# Mutations in a nanobody against a PadR-like regulator

The target is a bacterial transcriptional regulator of the PadR-like family.

Target sequence: MTKINKELLKGSSDILLLKILADKPLYGYEIAKQIKQLSDDVLAMGEGTLYPLLHRLEQAKLLESFWQDANGRKRKYYALTAQGKKILETKTAEWKAFTEAINSIVS

Starting nanobody, numbered sequentially along the chain: QVQLQESGGGLVQPGSSLRLSCAASGFFFELHGMHWVRQAPGKGPEWVSSINYDGSAINYATSVKGRFSISRDNPSKTLYLQMNSLRPEDSAVYYCAADGPEQYSPGDLDFAYRGQGTQVTVSS

Here is the predicted structure of the unmutated complex.
């Protein structure tokens, strides 16, 4: 099983969060769970990585947040803004170009 | 390791005041809603008070409203409960407890973390 270097995760963290939130608002536990599940357990974000990143993206106005009651509990949900959706498109294109270029050399 | 350590309990007379403290470590205290819960001998746990992560929402059980005041200091990672006009029925072990990150569930007894408690005894 290949262990993913944290520097590679750091370079992709914005696109991961923006992509996970593209379909609907989620709260932090759900975001972390989906990252782990969709990457077949290769990627994981702990509390110390996930929440500062969510807050930074909200500060940059790429996300917005709101409190919502669900099953008798209030949770803070995050959702993409219109600007966040545009940035997701840009970062996705950049990521594809980058990975294609790298793969042309290393593979 | 998550740790919640309560202090400030003791034996006091009716009408007295006490201030409980709860020192938190091992988690990002500033992301978590915090609560006080108490349990008297032979009874189940009873929710006392809650405060959200930034202090902007505070809730009290009707039995303590007007007498107790919850507060928090996020830089020092400390939760407080000021208890005034204490009564014999306030005698209990007082626990501090935390929600999961960016959650707030006042009145709910299902917590992510709980301390060991501090004894408060009010007797004449």
């Amino acid at each position: 099983m290949t262990k993913i270097n944290k520097e590679l995760l750091k370079g992709s963290s914005d696109i991961l969060l923006l992509k996970i939130l593209a379909d609907k608002p989620l709260y932090g536990y759900e975001i972390a769970k989906q990252i782990k599940q969709l990457s077949d357990d290769v990627l994981a974000m702990g509390e110390g990585t996930l929440y500062p990143l969510l807050h930074r993206l909200e500060q940059a106005k790429l996300l917005e947040s709101f409190w919502q009651d669900a099953n008798g509990r209030k949770r803070k949900y995050y959702a993409l803004t219109a600007q966040g959706k545009k940035i997701l498109e840009t970062k996705t294109a950049e990521w594809k170009a980058f990975t294609e270029a790298i793969n042309s050399i290393v593979s | 390791q998550v740790q919640l350590q309560e202090s400030g309990g003791g034996l006091v007379q009716p009408g007295s005041s006490l201030r409980l403290s709860c020192a938190a470590s091992g988690f990002f205290f500033e992301l978590h809603g915090m609560h006080w819960v108490r349990q008297a001998p032979g009874k189940g746990p009873e929710w006392v008070s809650s405060i959200n992560y930034d202090g902007s929402a505070i809730n009290y059980a009707t039995s303590v409203k007007g007498r107790f005041s919850i507060s928090r200091d996020n830089p020092s990672k400390t939760l407080y409960l000021q208890m005034n006009s204490l009564r014999p029925e306030d005698s209990a072990v007082y626990y501090c407890a935390a929600d999961g990150p960016e959650q707030y569930s006042p009145g709910d007894l299902d917590f992510a973390y709980r301390g060991q408690g501090t004894q408060v005894t009010v007797s004449s």

All structures here are computer models of the target with its binder, and all binding outcomes are predictions drawn from them, not measurements.

## F28K and H32G

Both mutations fall in the binder's CDR1 loop, where F28 rests against target G48 and H32 just grazes target E47.

The mutant comes out behind the starting design in the prediction, so the start remains the running best. No reliable bound arrangement emerges, leaving no new contacts to read. Losing the phenyl ring may cost packing, and glycine may loosen the loop, but the two effects cannot be separated.

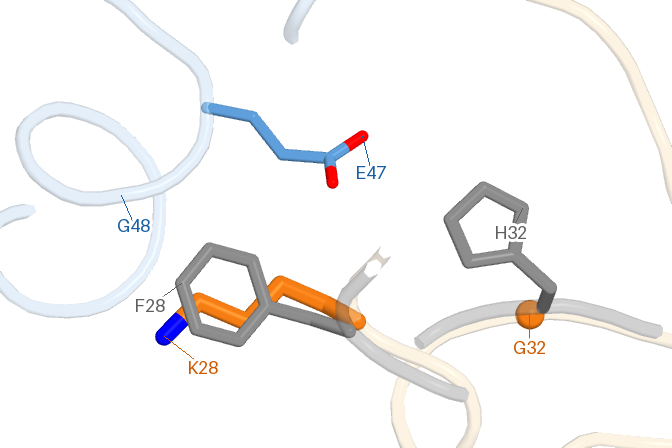
F28K and H32G are overlaid on the earlier pose near target E47 and G48, with old side chains in gray, new ones in orange and target residues in blue. In every panel, a dashed line is a polar contact in that particular model; a bond that most other predictions lack is treated as absent in the text.

## H32K and E102V

Binder H32, at the edge of target E47, becomes lysine, and E102 in CDR3 becomes valine. E102 packs against target Y51, K76 and Y78, hydrogen-bonds to H55 and Y78, and pairs its backbone with that of K76.

In the prediction, this pair falls behind the running best, and its placement on the target is uncertain. Valine cannot make glutamate's side-chain hydrogen bonds, a plausible cost, although the lysine may contribute too.

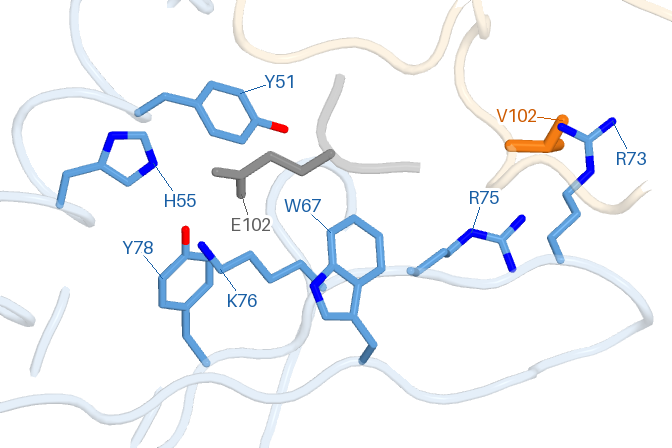
E102V is overlaid on the earlier pose among target Y51, H55, K76 and Y78.

## P101N

Binder P101, in CDR3, lies against E47 and Y51 on a target helix. Here it becomes asparagine.

The prediction puts the mutant behind, without settling on a binding position. Proline offers a compact nonpolar ring and restricts the backbone, so a more flexible, polar residue may weaken both the packing and the loop's shape.

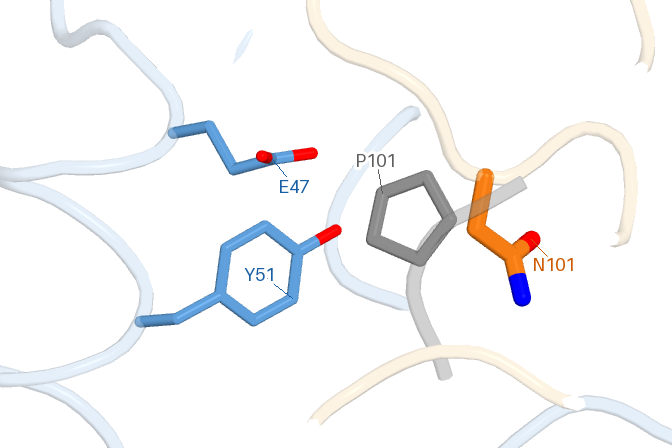
P101N is overlaid on the earlier pose beside target E47 and Y51.

## E102D

This mutation keeps the charge of binder E102 but removes one methylene from the side chain that hydrogen-bonds to target H55 and Y78.

Aspartate comes out behind in the prediction, and the model is too uncertain to assign contacts. Negative charge alone seems insufficient here, perhaps because the carboxylate must also reach its partners.

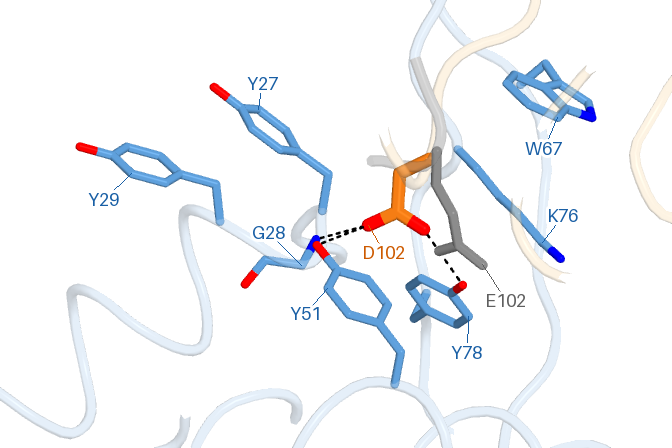
E102D is shown with target residues including Y51, K76 and Y78.

## Y53I and Q103D

In the binder's CDR2, Y53 packs against target W67, while Q103 in CDR3 hydrogen-bonds to target R73. They become isoleucine and aspartate.

This mutant comes out ahead in the prediction and becomes the running best, carrying both mutations forward. I53 still meets W67, and D103 forms salt bridges with target R73 and R75 while packing against R75. Binder Y104 and P106 now lean on target K74 and G72, respectively, though binder D108 loses its salt bridge to R73. Placing an acid by two arginines is an attractive explanation, but neither mutation is tested alone.

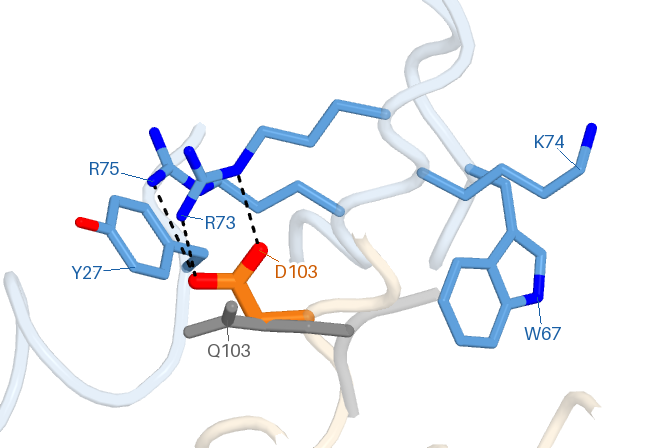
Q103D is shown with target residues including R73, K74 and R75.

## Y104D

Binder Y104, in CDR3, packs against target K74 and shares a backbone hydrogen bond with it. The mutation swaps its aromatic ring for a short acid.

The result is far behind the running best in the prediction, with no dependable pose. A nearby lysine does not guarantee a useful salt bridge. Much of lysine's side chain is hydrocarbon, which a ring may cover better than aspartate can.

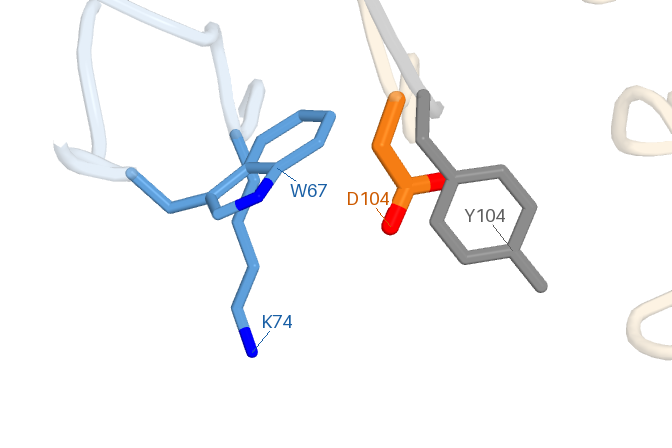
Y104D is shown beside target W67 and K74.

## F27V and Y104L

Two binder aromatics become aliphatic. F27 in CDR1 only brushes target E47, whereas Y104 lies along target K74 and bonds to its backbone.

This mutant also lands far behind in the prediction and cannot be placed reliably. Hydrophobicity alone may not replace tyrosine's shape, though F27V could also disturb CDR1 from within.

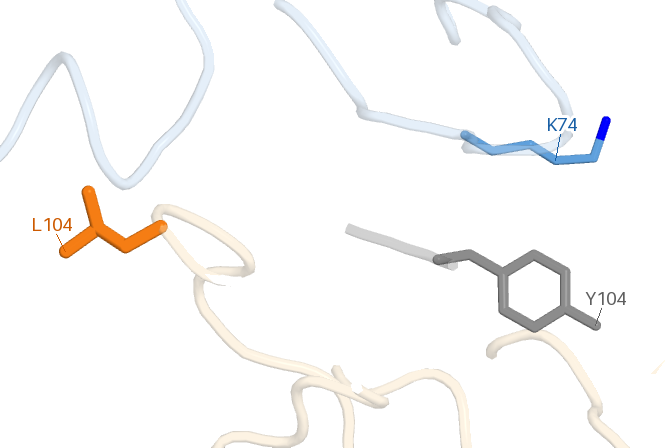
Y104L is overlaid on the earlier pose beside target K74.

## A57W

Binder A57, in CDR2, scarcely reaches target K74. Tryptophan replaces its methyl group with a broad double ring.

The prediction places this mutant ahead, and W57 joins the running best. It packs against both W67 and K74 of the target, probably covering surface that alanine leaves open. Elsewhere, binder D108 regains its salt bridge to target R73, while binder D103 and P106 stop packing against target R75 and G72, respectively.

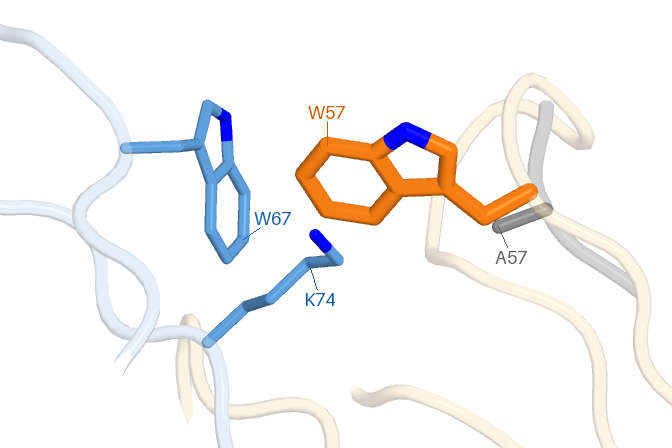
A57W is shown beside target W67 and K74.

## H32F

In the running best, H32 of CDR1 hydrogen-bonds to target E47. Phenylalanine keeps a ring at this position but has no polar side-chain atoms.

It comes out far behind in the prediction, and no trustworthy complex emerges. A likely reason is that a larger, nonpolar ring has no hydrogen bond to offer the target's carboxylate.

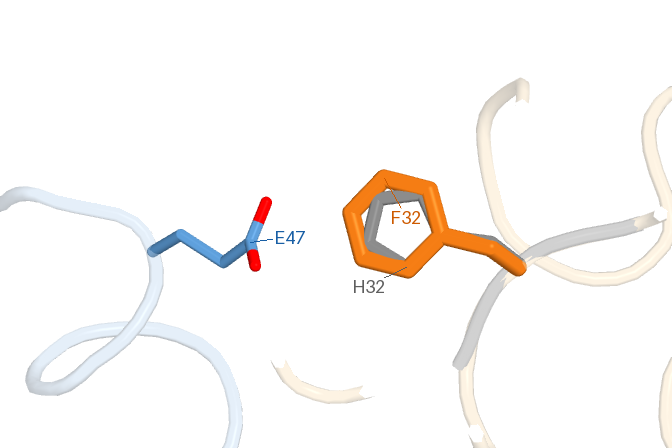
H32F is overlaid on the earlier pose beside target E47.

## D103E

Binder D103 forms salt bridges with target R73 and R75 and packs against R73. Glutamate extends the same charge by one methylene.

The longer acid comes out ahead in the prediction and is carried forward. E103 keeps both salt bridges and now packs against R75 instead. With the charge unchanged, the gain probably reflects a better reach or angle toward the two arginines.

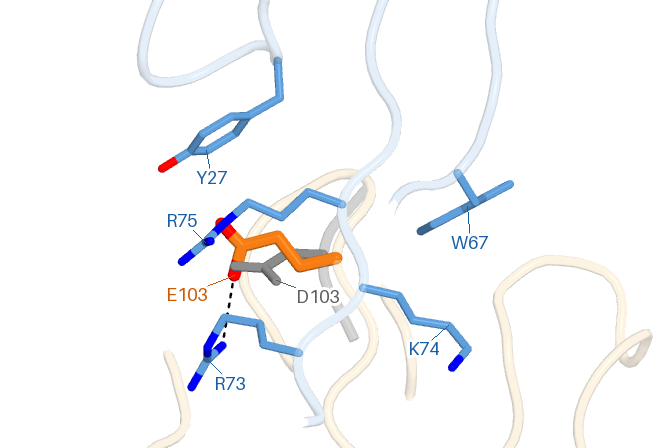
D103E is shown with target residues including R73, K74 and R75.

## P101Y

Tyrosine replaces binder P101, putting a large aromatic group where the small proline ring meets target E47 and Y51.

In the prediction the mutant trails far behind. Y101 touches the same two residues, but binder H32 loses its hydrogen bond to E47, and binder E102 no longer packs against target Y78. Extra bulk or a less constrained backbone may unsettle these neighbors.

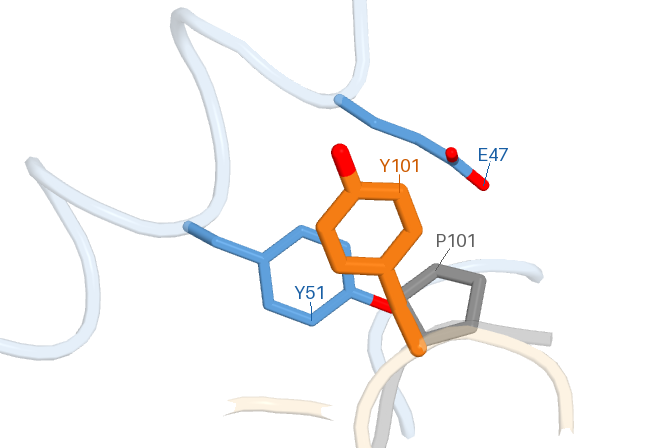
P101Y is shown beside target E47 and Y51.

## E103R and D108R

These mutations reverse two charges in CDR3. Binder E103 forms salt bridges with target R73 and R75, and binder D108 forms one with R73.

The pair comes out far behind in the prediction, with no convincing bound position. Repulsion between binder and target arginines is the natural inference, though each mutation's share is unknown.

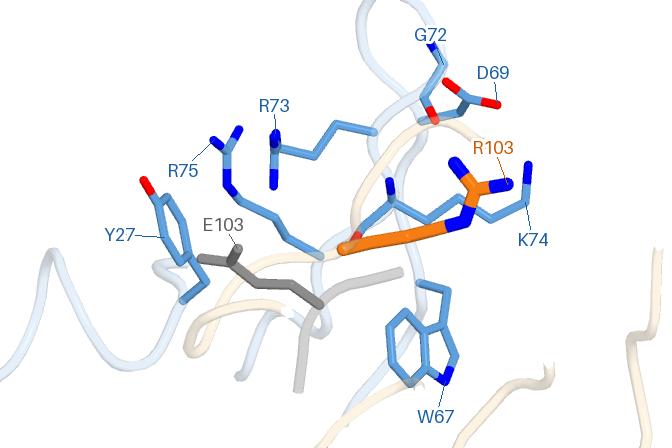
E103R is overlaid on the earlier pose near target R73, K74 and R75.

## P101M

Binder P101, seated against target E47 and Y51, now becomes methionine, which is nonpolar and flexible.

The prediction leaves this mutant far behind. M101 retains both contacts, yet the bond from binder H32 to E47 again disappears. Polar, aromatic and aliphatic replacements all fare worse, suggesting that proline's compact shape and backbone constraint are what matter.

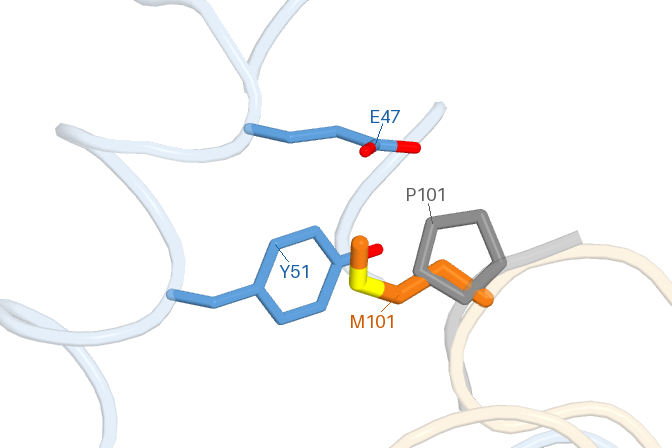
P101M is shown beside target E47 and Y51.

## E102Q

Glutamine preserves the length of binder E102 while removing its charge. The original carboxylate hydrogen-bonds to target H55 and Y78.

This mutant comes out behind in the prediction. Q102 keeps the packing, the Y78 bond and the backbone pairing with target K76, but loses the bond to H55. That histidine may be better served by a charged acceptor than by an amide.

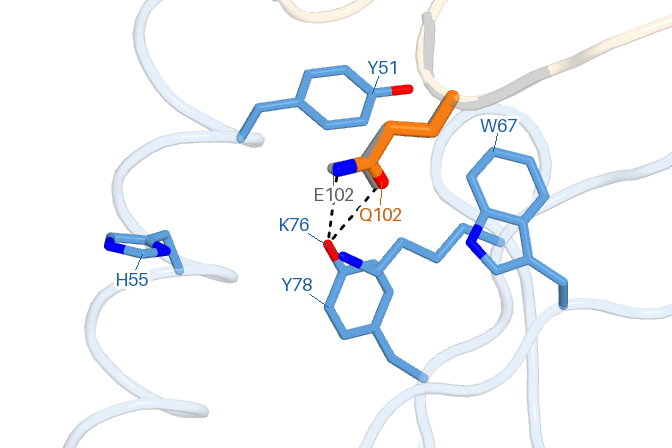
E102Q is shown among target Y51, H55, K76 and Y78.

## P106S

Binder P106, in CDR3, makes only glancing contact with G72 in a target loop. Serine frees the backbone and adds hydrogen-bonding groups.

The mutant ends up far behind in the prediction. S106 gains hydrogen bonding to the backbone of G72, while binder I53 loses its packing against target W67. Proline may hold CDR3 in a shape that suits the wider interface, an advantage that new local bonds need not repay.

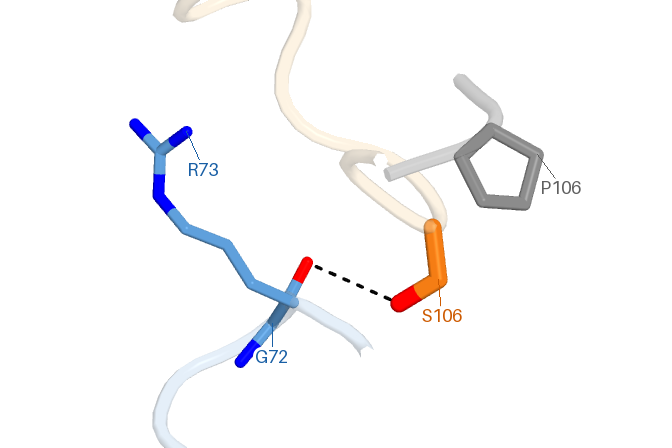
P106S is shown beside target G72 and R73.

## D110N

Binder D110, in CDR3, forms a salt bridge with target R73 in the starting design but hardly contacts it in the running best. Asparagine removes its charge.

The two designs come out about level in the prediction, and D110 stays. N110 is similarly peripheral, which suggests that this charge contributes little in the current arrangement.

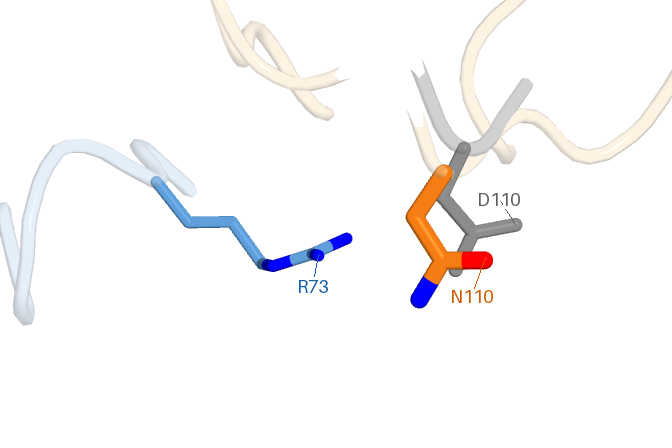
D110N is shown beside target R73.

## E102D in the I53, W57, E103 background

Binder E102 is again shortened to aspartate, now in the updated running best, where it still hydrogen-bonds to target H55 and Y78.

The prediction puts it far behind. D102 keeps its bond to Y78 and its contacts with target Y51 and K76, but loses the H55 bond and the packing on Y78. Binder E103 and S105 also stop packing against target R75 and R73, respectively, although binder D110 gains a salt bridge to R73. Taken with E102Q, this suggests that both length and charge count.

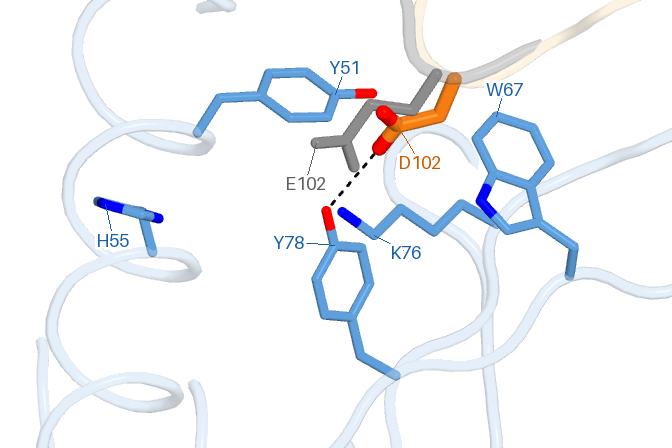
E102D is shown among target Y51, H55, K76 and Y78.

## L31I and Y104H

Binder L31, in CDR1, rests on target Y51 and becomes isoleucine. Binder Y104, which packs against target K74 and pairs with its backbone, becomes histidine.

Together they come out far behind in the prediction. I31 still meets Y51, while H104 keeps only the backbone bond. Binder I53 and W57 lose their packing on target W67, and W57 also leaves K74. New contacts from binder F28 to target Y51 and binder D110 to target R73 apparently do not compensate. Tyrosine may help seat CDR2, but L31I could share responsibility.

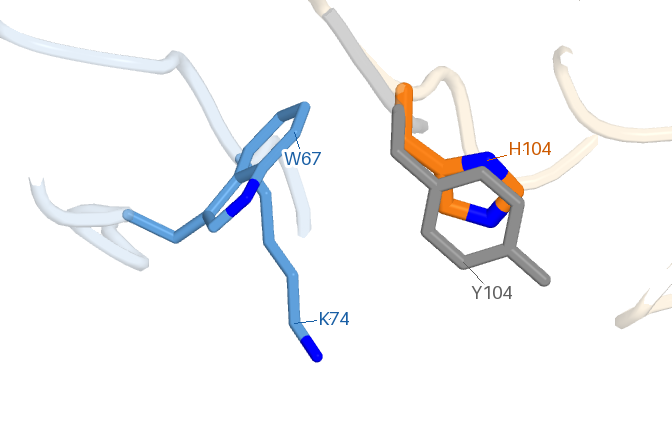
Y104H is shown beside target W67 and K74.

## W57Y and D110S

Binder W57, which covers target W67 and K74, becomes tyrosine. Binder D110, on the fringe of target R73, becomes serine.

This mutant falls behind in the prediction, leaving the running best unchanged. Y57 makes no consistent target contact, and S110 remains marginal. Since D110N makes little difference, the smaller ring at 57 is the likelier cause, though it is not tested alone.

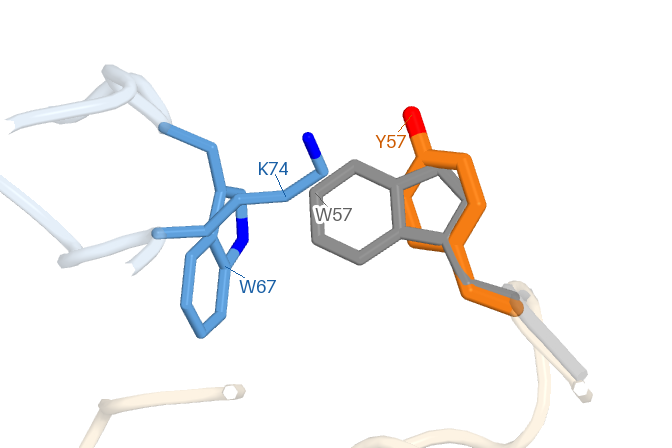
W57Y is shown beside target W67 and K74.

## The design with Y53I, A57W and Q103E

The overall best carries Y53I, A57W and Q103E, the last by way of aspartate. It comes out far ahead of the start in the prediction, and its interface is modeled with moderate confidence.

Final sequence: QVQLQESGGGLVQPGSSLRLSCAASGFFFELHGMHWVRQAPGKGPEWVSSINIDGSWINYATSVKGRFSISRDNPSKTLYLQMNSLRPEDSAVYYCAADGPEEYSPGDLDFAYRGQGTQVTVSS

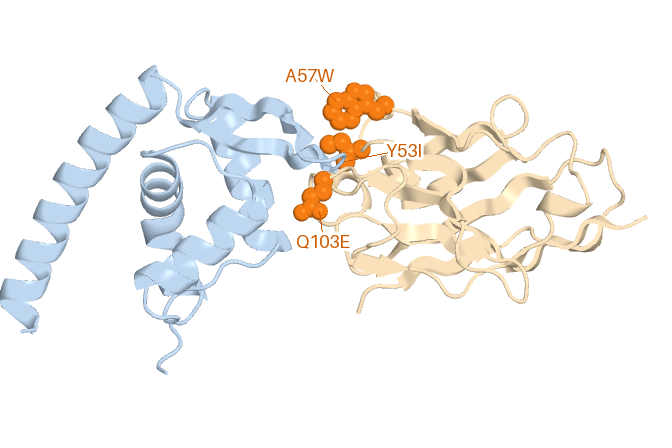
The whole final complex is shown with the target in pale blue, the binder in pale orange and the side chains that differ from the start as orange spheres.

## What this target wants from a binder

The predictions favor a CDR3 that pairs its backbone with the target strand at K74 and K76 and presents well-placed acids. Glutamate is preferred at binder position 102, reaching target H55 and Y78, and at 103, bridging target R73 and R75. Binder S105 and D108 also engage R73, while the charge at 110 appears dispensable.

Around these polar contacts, the models favor close packing. Tryptophan at binder position 57, with I53 and Y104, covers target W67 and K74. On the target helix, binder F28 meets G48, binder L31 and P101 meet Y51, and binder H32 offers E47 a hydrogen bond. The evidence for positions 28, 31 and 53 is less direct, since they change only in paired mutations.

The predictions argue against shortening or neutralizing binder E102, facing the target's arginines with positive charges, shrinking the aromatics at 57 and 104, or putting a nonpolar ring at 32. They also favor keeping the prolines at 101 and 106, even where a replacement preserves or adds local contacts.